This site on a viral endonuclease mixes exposed aromatic and aliphatic side chains with scattered acids and bases. An antibody must cover the greasy parts while offering partners to the polar groups it takes out of water. All structures and outcomes here are model predictions, plausible but untested by experiment.

Target: MRKEEQKMWDRLKPQMQALGVKYDRVESPATAPDFPDLAYTWGRRHGFIEMKATEIDDKGRLDLRHFTPGQRRWLRNRSPGGATWLLIRVYGPEEMWLVLKGTFAFSVADRPTLLDIEPFTYLTHKGGVTAEWLRQWLLQA

Starting antibody Fv: VH: QVQLVQSGAEVKKPGESVKVSCKASGYNFTSYKMHWVRQAPGQGLEWMGWIIPKAGETQYNEKFKGRVTITADKSTSTAYMELSSLRSEDTAVYYCARSQFGVLYWGQGTTVTVSS VL: DIQMTQSPSSLSASVGDRVTITCKASQNIGKDLAWYQQKPGKAPKLLISSASSLESGVPSRFSGSGSGTDFTLTISSLQPEDFATYFCQQYNSVVPTFGQGTKVEIK

Co-folded model of the target and the binder:
Amino acid sequence: MRKEEQKMWDRLKPQMQALGVKYDRVESPATAPDFPDLAYTWGRRHGFIEMKATEIDDKGRLDLRHFTPGQRRWLRNRSPGGATWLLIRVYGPEEMWLVLKGTFAFSVADRPTLLDIEPFTYLTHKGGVTAEWLRQWLLQA
Amino acid sequence: QVQLVQSGAEVKKPGESVKVSCKASGYNFTSYKMHWVRQAPGQGLEWMGWIIPKAGETQYNEKFKGRVTITADKSTSTAYMELSSLRSEDTAVYYCARSQFGVLYWGQGTTVTVSS
Amino acid sequence: DIQMTQSPSSLSASVGDRVTITCKASQNIGKDLAWYQQKPGKAPKLLISSASSLESGVPSRFSGSGSGTDFTLTISSLQPEDFATYFCQQYNSVVPTFGQGTKVEIK
């Protein structure tokens, strides 16, 4: 697991717990390398979250090259059947969180600017993640 | 220079429909969501919905779901909002607004008057 | 939906006065808040985003502060062109919601 993705999870986990969401972290890529990082259940809802952590480089671009074609296919192909999400943490002086539905997994370039990705975001947030903010999108599938 | 230019004022009768246009210029029309927000006389602002012009995906305020249709024509850089089954309480100024991460940049507004 | 409550609903002030308008969210919205100015017959104009970030071209007499649930717009020295209605907007949720507005009138 990437170091920055672990920091992302460390911020997310307490908020998931505060909501009472049942979840599993999936860190075993050998037999299912494209499976999302997080599976969750909340009430009668099930969903899957691919997590990506990145920063804006000196040219104003995010680095999402670790969001593989296989991961993109997994999210897009399962989106008709339930909630699939791409969750991006942009770390820096003020962190930013971007939520995209899995239907847009291929609309996201490998090195987009924030403006390139913005029209495909379901929800965004500047600052730390909160349980109140997670409630806005986790049940929407 | 970013501009959103809306169609002119309309007078309608109850039961009719209205279609308001919003022509964008000075930016890439497909790179931003377009919102529709209305303001009844002496009232606050009420969000109606948005469209992602590139994908055609929409989200509507539940209050208007069933009566509002938001569309976009990429070839003319124009968004449309159609409101059907008009009532007198639909009298308002209707705004289109381009968003950037939730923050809104507004057109000049279109007055729609619904009277018998 | 996240409810946004402004106060006061109206106020009377003179040129040169310091004006303070507040906005309260029904839940924690972090800093996902914008302030707009609307003059009669005109579209709203963005003043402040992210609770405190001044939009380009907006005079420095405008400032915003707050996070979480309580937010403030301040006009340090009111000018004749500042008589208008001001409202806040949250963008923490998919459905944006607006305060009811605060009308700033000439005393």
């Amino acid at each position: 697991m990437r170091k920055e993705e672990q920091k992302m999870w460390d911020r997310l986990k307490p908020q998931m717990q505060a909501l009472g969401v049942k979840y599993d972290r999936v860190e075993s890529p050998a037999t299912a390398p494209d499976f999302p990082d997080l599976a969750y259940t909340w009430g009668r809802r099930h969903g899957f979250i691919e997590m990506k952590a990145t920063e804006i480089d000196d040219k104003g671009r995010l680095d999402l090259r670790h969001f593989t074609p296989g991961q993109r296919r997994w999210l897009r192909n399962r989106s008709p059947g339930g909630a699939t999400w791409l969750l991006i943490r942009v770390y820096g002086p003020e962190e930013m969180w971007l939520v995209l539905k899995g239907t847009f997994a291929f609309s996201v370039a490998d090195r987009p600017t924030l403006l390139d990705i913005e029209p495909f975001t379901y929800l965004t947030h500047k600052g730390g993640v909160t349980a109140e903010w997670l409630r806005q999108w986790l049940l929407q599938a | 220079q970013v501009q959103l230019v809306q169609s002119g004022a309309e007078v309608k009768k109850p039961g009719e429909s209205v279609k308001v246009s919003c022509k964008a210029s000075g930016y890439n029309f497909t790179s931003y969501k377009m919102h529709w927000v209305r303001q009844a006389p002496g009232q606050g602002l009420e969000w109606m919905g948005w469209i992602i012009p590139k994908a055609g995906e929409t989200q509507y305020n539940e209050k208007f779901k069933g009566r509002v249709t938001i569309t976009a024509d990429k070839s003319t850089s124009t968004a449309y909002m159609e409101l059907s089954s008009l009532r007198s309480e639909d009298t308002a100024v209707y705004y289109c607004a381009r968003s950037q991460f939730g923050v809104l940049y507004w057109g000049q507004g279109t007055t729609v008057t619904v009277s018998s | 939906d996240i409810q946004m409550t402004q106060s006061p609903s109206s106020l009377s002030a003179s040129v040169g006065d310091r004006v303070t308008i507040t906005c309260k969210a029904s839940q924690n919205i972090g800093k996902d808040l914008a302030w707009y100015q609307q003059k009669p017959g005109k579209a709203p104009k963005l003043l402040i985003s992210s609770a405190s970030s001044l939009e380009s071209g907006v005079p420095s007499r405008f400032s915003g502060s707050g996070s979480g649930t309580d937010f403030t717009l301040t006009i340090s020295s009111l000018q004749p062109e500042d008589f208008a209605t001001y409202f806040c907007q949250q963008y923490n949720s998919v459905v944006p919601t607006f305060g009811q507005g605060t009308k700033v009138e000439i005393k």

Numbering is sequential along each chain. Antibody residues are marked heavy or light, and unmarked residues belong to the target. The baseline is the best design so far.

## Trial 1: light 29 and 92

Light I29F changes a CDR-L1 residue that grazes H125, and light N92L a CDR-L3 residue that skims L123, H125, W133 and Q136. Predicted binding weakens relative to the starting design. The leucine packs on W133, but the phenylalanine adds no contact and heavy E57 leaves F104. Either substitution could be responsible.

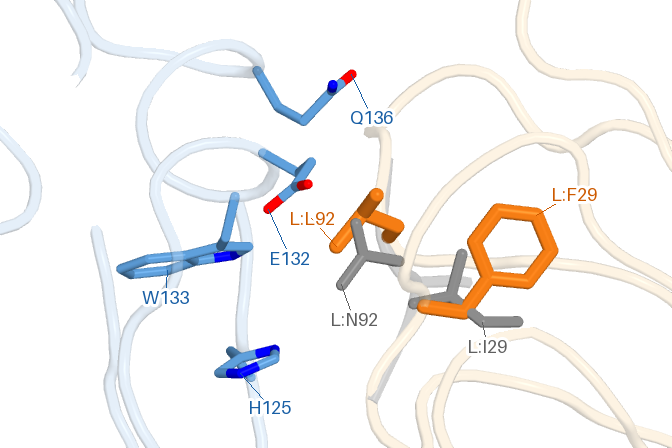
Light N92L and I29F near H125, W133 and Q136, with old side chains gray, new ones orange and target residues blue. The close-ups each come from a single predicted structure, whose polar contacts are dashed; some don't hold up in repeat predictions, and the text doesn't count them.

## Trial 2: heavy 57

Heavy E57D shortens a CDR-H2 acid that rests on F104. The modelled interaction gains strength, and this becomes the baseline. Aspartate keeps the F104 contact, while heavy K33, already bonded to the T121 backbone, adds a hydrogen bond to its side chain. The shorter acid may let the heavy loops settle better.

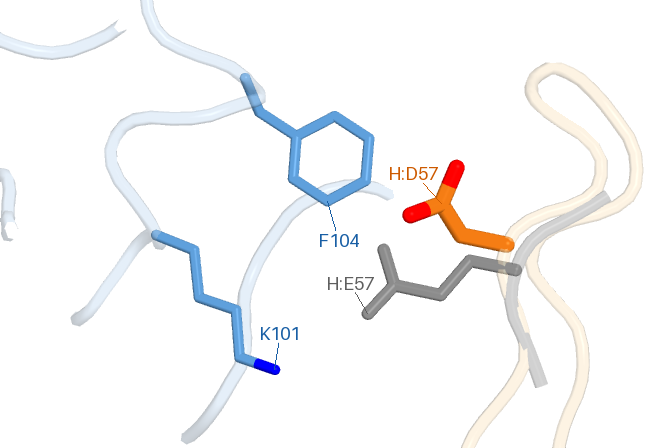
Heavy E57D with K101 and F104.

## Trial 3: light 92

Light N92D puts a charge on the amide lying loosely against H125 and W133. It likely disfavors complex formation strongly. Aspartate hydrogen-bonds to H125 and packs on W133, and light S50 reaches K126, but heavy K33 loses its new bond. Gains under the light chain may come at the heavy chain's expense.

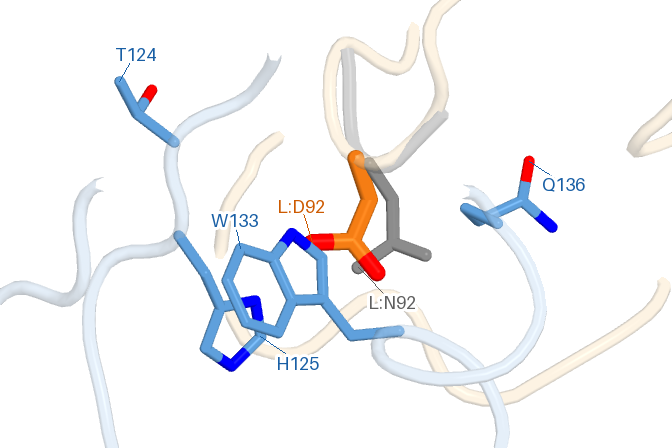
Light N92D with H125, W133 and Q136.

## Trial 4: heavy 54 and 100

Heavy K54A trims a CDR-H2 lysine lying on F120, and heavy Q100R replaces a CDR-H3 glutamine that brushes E118. The variant is predicted to bind more strongly than the baseline, and both substitutions are kept. Alanine still covers F120 and arginine only brushes E118, but heavy K33 now forms a salt bridge with that acid. This pairing may explain the gain, though neither substitution is isolated.

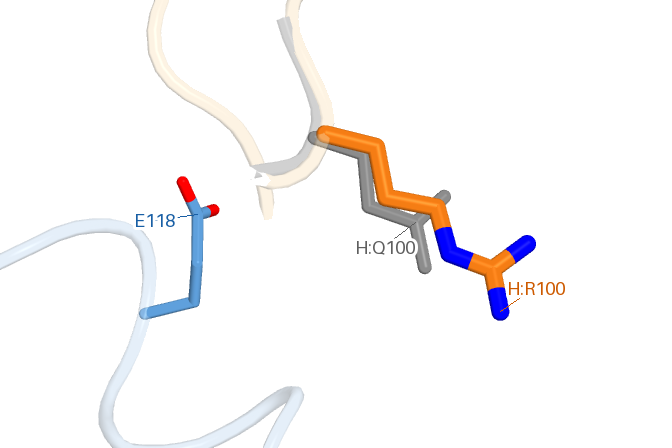
Heavy Q100R beside E118.

## Trial 5: heavy 57 and light 92

Heavy D57E restores the longer acid on F104, and light N92D again changes the amide near H125. Computed binding is much weaker. Glutamate forms a salt bridge with K101 and aspartate bonds to H125, but heavy K33 loses its salt bridge and its hydrogen bonds to the E118 backbone and T121 side chain. The new pairs apparently cannot repay that loss.

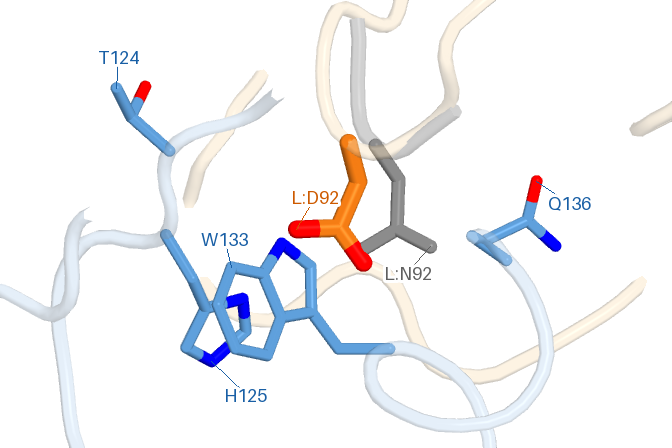
Light N92D among T124, H125, W133 and Q136.

## Trial 6: heavy 33 and 101, light 28 and 91

Heavy K33L removes the amine that holds E118 and T121, and heavy F101Y adds a hydroxyl to a ring lying against M96, L114, E118 and T124. Light N28Q changes a contact with E132, and light Y91L a faint one with L123 and T124. The predicted interaction loses much of its strength, and no reliable pose emerges. Leucine cannot make the lysine's polar bonds, a plausible cause among four.

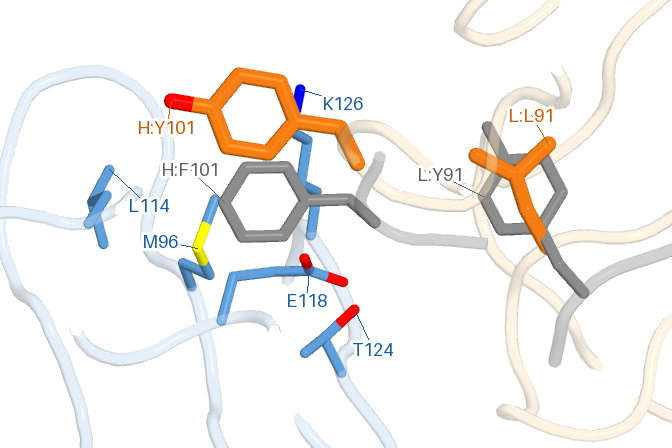
Heavy F101Y and light Y91L laid onto the earlier pose, near M96, L114, E118 and T124.

## Trial 7: heavy 52

Heavy I52T puts a smaller, polar side chain in place of the isoleucine spanning F104 and F120. It likely disfavors complex formation. Threonine packs on P119 instead, and heavy K33 loses both its own P119 contact and its salt bridge. The two rings seem to need more hydrocarbon than threonine offers.

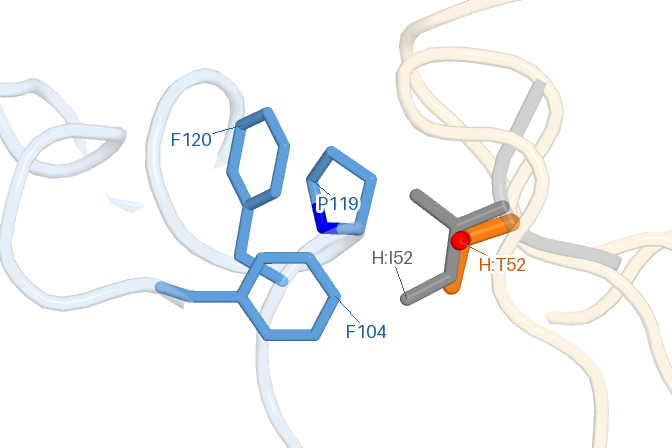
Heavy I52T with F104, P119 and F120.

## Trial 8: heavy 32 and light 92

Heavy Y32L removes a CDR-H1 ring that rests on L115, and light N92R lengthens the residue skimming H125. Modelled binding is far weaker than the baseline's. Arginine packs on H125, but leucine leaves L115 and only grazes E118 and P119. Neighboring heavy K33 loses its E118 bonds and one to T121, perhaps because the tyrosine helps position their loop.

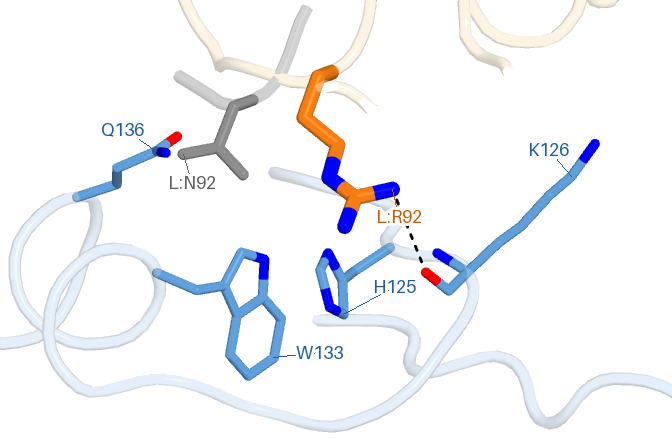
Light N92R with H125, K126 and W133.

## Trial 9: heavy 53 and 57, light 92 and 96

Heavy P53V and light P96S replace prolines with no steady target contact. They accompany heavy D57E on F104 and light N92D near H125. Predicted binding improves, and all four enter the baseline.

Glutamate pairs with K101 and aspartate with H125, as in trial 5, but now heavy K33 keeps its bonds. Heavy Q59 also packs on Y122, and light D32 shifts from H125 to the K126 backbone. Only the proline replacements separate the two trials, and neither new residue touches the target steadily. One or both may free the loops to satisfy all these partners at once.

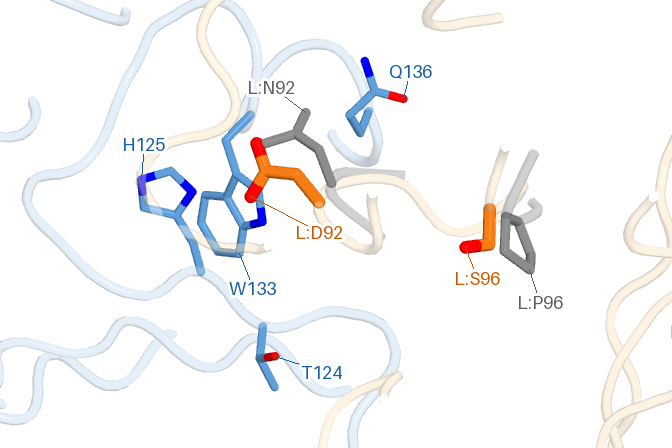
Light N92D and P96S with T124, H125, W133 and Q136.

## Trial 10: heavy 100, light 32, 92 and 94

Heavy R100Q near E118 and light D92N at H125 restore starting residues. Light D32T changes the partner of the K126 backbone, and light V94I enlarges a contact with Y122. The computed interaction loses strength. Both light-chain hydrogen bonds survive, isoleucine adds L123 and glutamine packs on L115. However, heavy K33 releases the E118 backbone and heavy Q59 leaves Y122, which may outweigh the added packing.

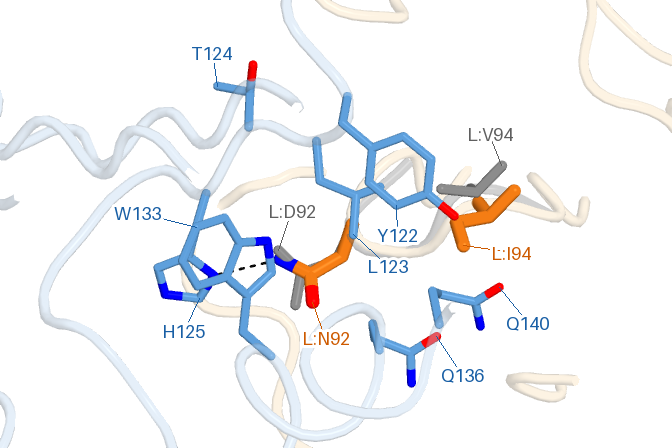
Light D92N and V94I with Y122, L123 and H125.

## Trial 11: heavy 52 and 100, light 30 and 92

Heavy I52L alters the branching against F104 and F120, and light D92S replaces the acid bonded to H125. Heavy R100Y and light G30H add rings at positions that graze E118 and H125, respectively. The set likely disfavors complex formation strongly. Leucine keeps both phenylalanines, tyrosine packs on L115 and E118, and histidine on H125 and T130. Yet serine misses H125, and bonds to the E118 and K126 backbones disappear. Extra bulk seems a poor trade for them.

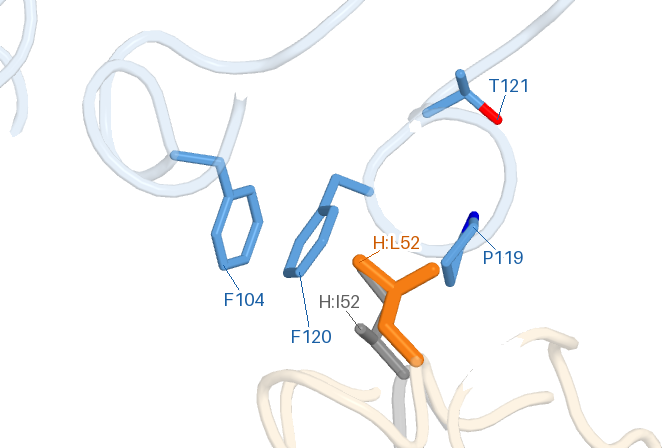
Heavy I52L with F104, P119 and F120.

## Trial 12: heavy 52, light 28, 29 and 93

Heavy I52F enlarges the residue on F104 and F120, and light S93L the one on Q136. Light N28G and I29R change residues that skim T130 and E132, and H125, respectively. The variant is expected to bind far less strongly, and it has no dependable pose. Crowding at the phenylalanines or a distorted CDR-L1 could each contribute.

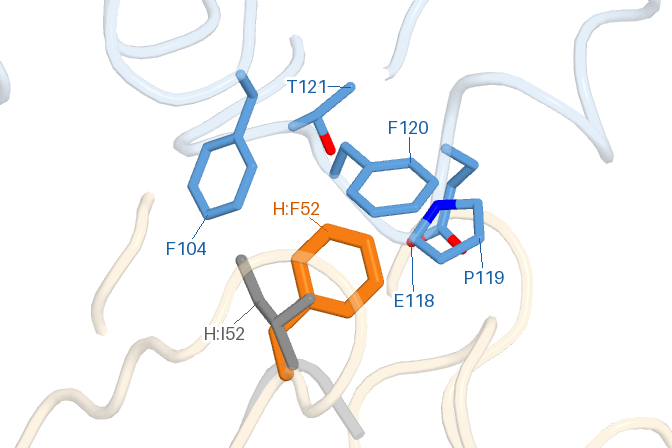
Heavy I52F laid onto the earlier pose, near F104, P119 and F120.

## Trial 13: heavy 52, light 29, 30 and 93

Heavy I52L returns at F104 and F120, light I29E and G30R add charges where the loop brushes H125, and light S93T changes the Q136 contact. Predicted binding weakens sharply, and placement on the target is uncertain. Leucine keeps its contacts in trial 11, so suspicion falls more on the light chain. Position 29 there usually points inward to support CDR-L1, where a charge would be costly.

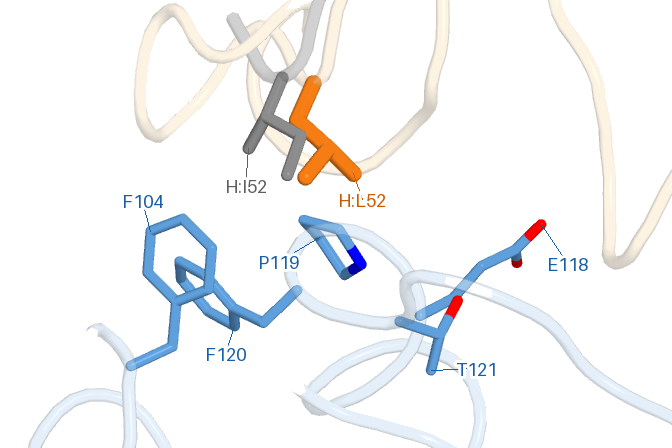
Heavy I52L with F104, E118 and F120.

## Trial 14: heavy 99

Heavy S99G removes a CDR-H3 side chain that hardly reaches E118. The modelled interaction keeps about the baseline's strength, and serine stays. Glycine makes the same faint contact, suggesting that the hydroxyl contributes little.

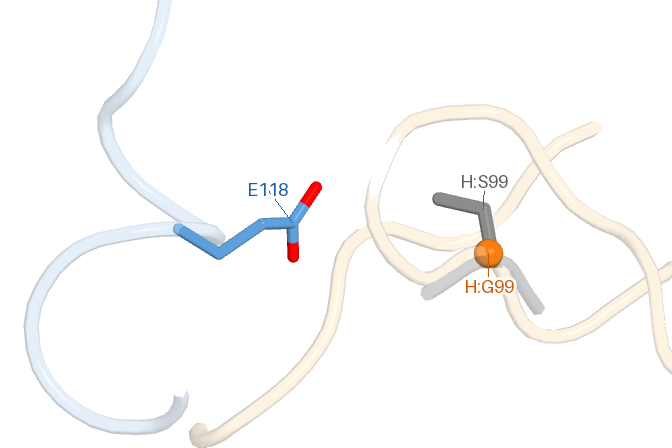
Heavy S99G beside E118.

## Trial 15: heavy 52 and 100

Heavy I52K charges the residue on F104 and F120, and heavy R100D reverses the charge near E118. The pair likely disfavors complex formation strongly, leaving no trustworthy pose. An amine against a nonpolar patch and an acid beside an acid are both plausible penalties.

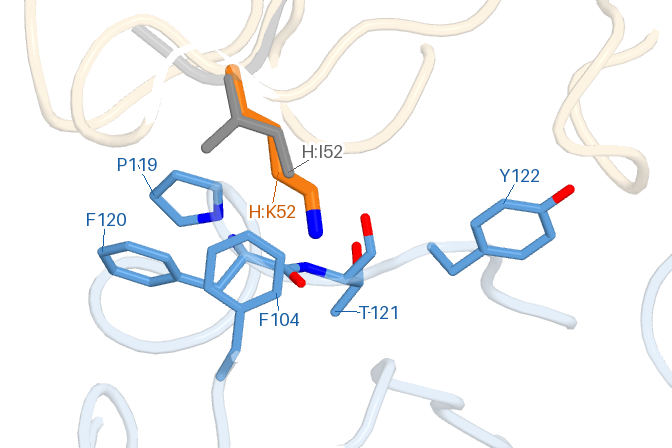
Heavy I52K laid onto the earlier pose, near F104, P119 and F120.

## Trial 16: heavy 50, light 28, 32 and 92

Heavy W50Y changes a ring grazing T121 and Y122, and light N28Q an amide grazing T130 and E132. Light D32F and D92S replace the acids bonded to the K126 backbone and H125. The variant is predicted to bind far less strongly. Tyrosine remains marginal, glutamine loses touch, and phenylalanine packs along T124, H125 and K126. Both acids' hydrogen bonds go, as do the E118 bonds of heavy K33, probably costing more than the ring provides.

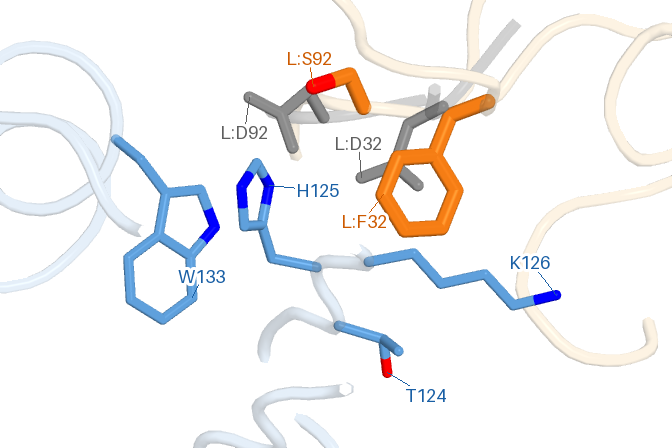
Light D32F and D92S with T124, H125 and K126.

## Trial 17: light 91 and 94

Light Y91H changes a ring that skims L123 and T124, and light V94I extends the residue on Y122. Computed binding is essentially unchanged, so neither is kept. Histidine stays peripheral, isoleucine adds L123, and light K31 gains a backbone hydrogen bond with K126. The contacts do not explain why these additions bring no benefit.

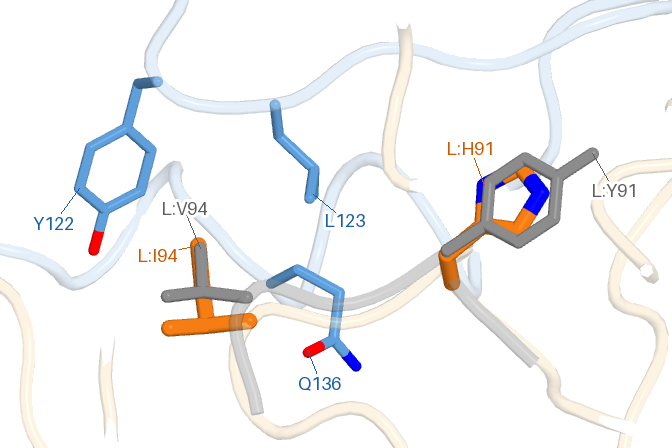
Light V94I and Y91H with Y122, L123 and Q136.

## What the target wants

The best design comes from trial 9. It carries heavy P53V, K54A and Q100R with light N92D and P96S, and heavy 57 is back to glutamate. It is predicted to bind far better than the start, with a confidently modelled interface.

Final sequence: VH: QVQLVQSGAEVKKPGESVKVSCKASGYNFTSYKMHWVRQAPGQGLEWMGWIIVAAGETQYNEKFKGRVTITADKSTSTAYMELSSLRSEDTAVYYCARSRFGVLYWGQGTTVTVSS VL: DIQMTQSPSSLSASVGDRVTITCKASQNIGKDLAWYQQKPGKAPKLLISSASSLESGVPSRFSGSGSGTDFTLTISSLQPEDFATYFCQQYDSVVSTFGQGTKVEIK

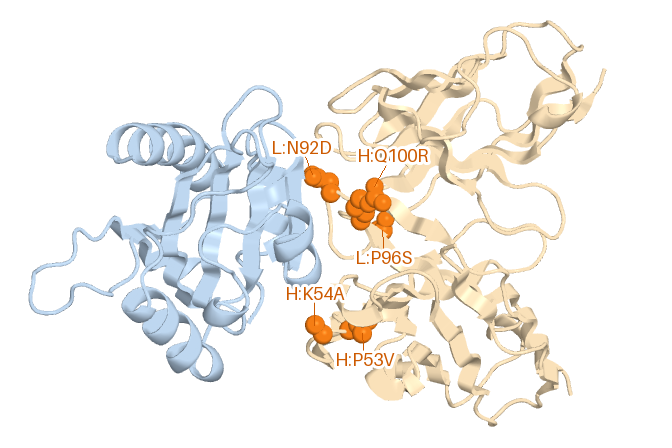
The whole final complex, with the target pale blue, the antibody pale orange and side chains that differ from the start as orange spheres.

The predictions favor a lysine at heavy 33 that engages both E118 and T121, since most weaker variants that retain a pose lose some of its bonds. Around it they favor nonpolar cover: heavy I52 on F104 and F120, alanines at heavy 54 and 55 on the same rings, heavy Y32 on L115, and heavy F101 against M96, L114, E118 and T124. Light V94 and heavy Q59 cover Y122.

Acids suit the polar parts, with heavy E57 at K101, light D92 at H125 and light D32 at the K126 backbone. The first two help together only when the prolines at heavy 53 and light 96 are also replaced.

The predictions argue against a small polar residue at heavy 52 and, less directly, against charges at heavy 52 or light 29 and an acid at heavy 100. Above all, they disfavor new contacts gained at the cost of the bonds around heavy K33.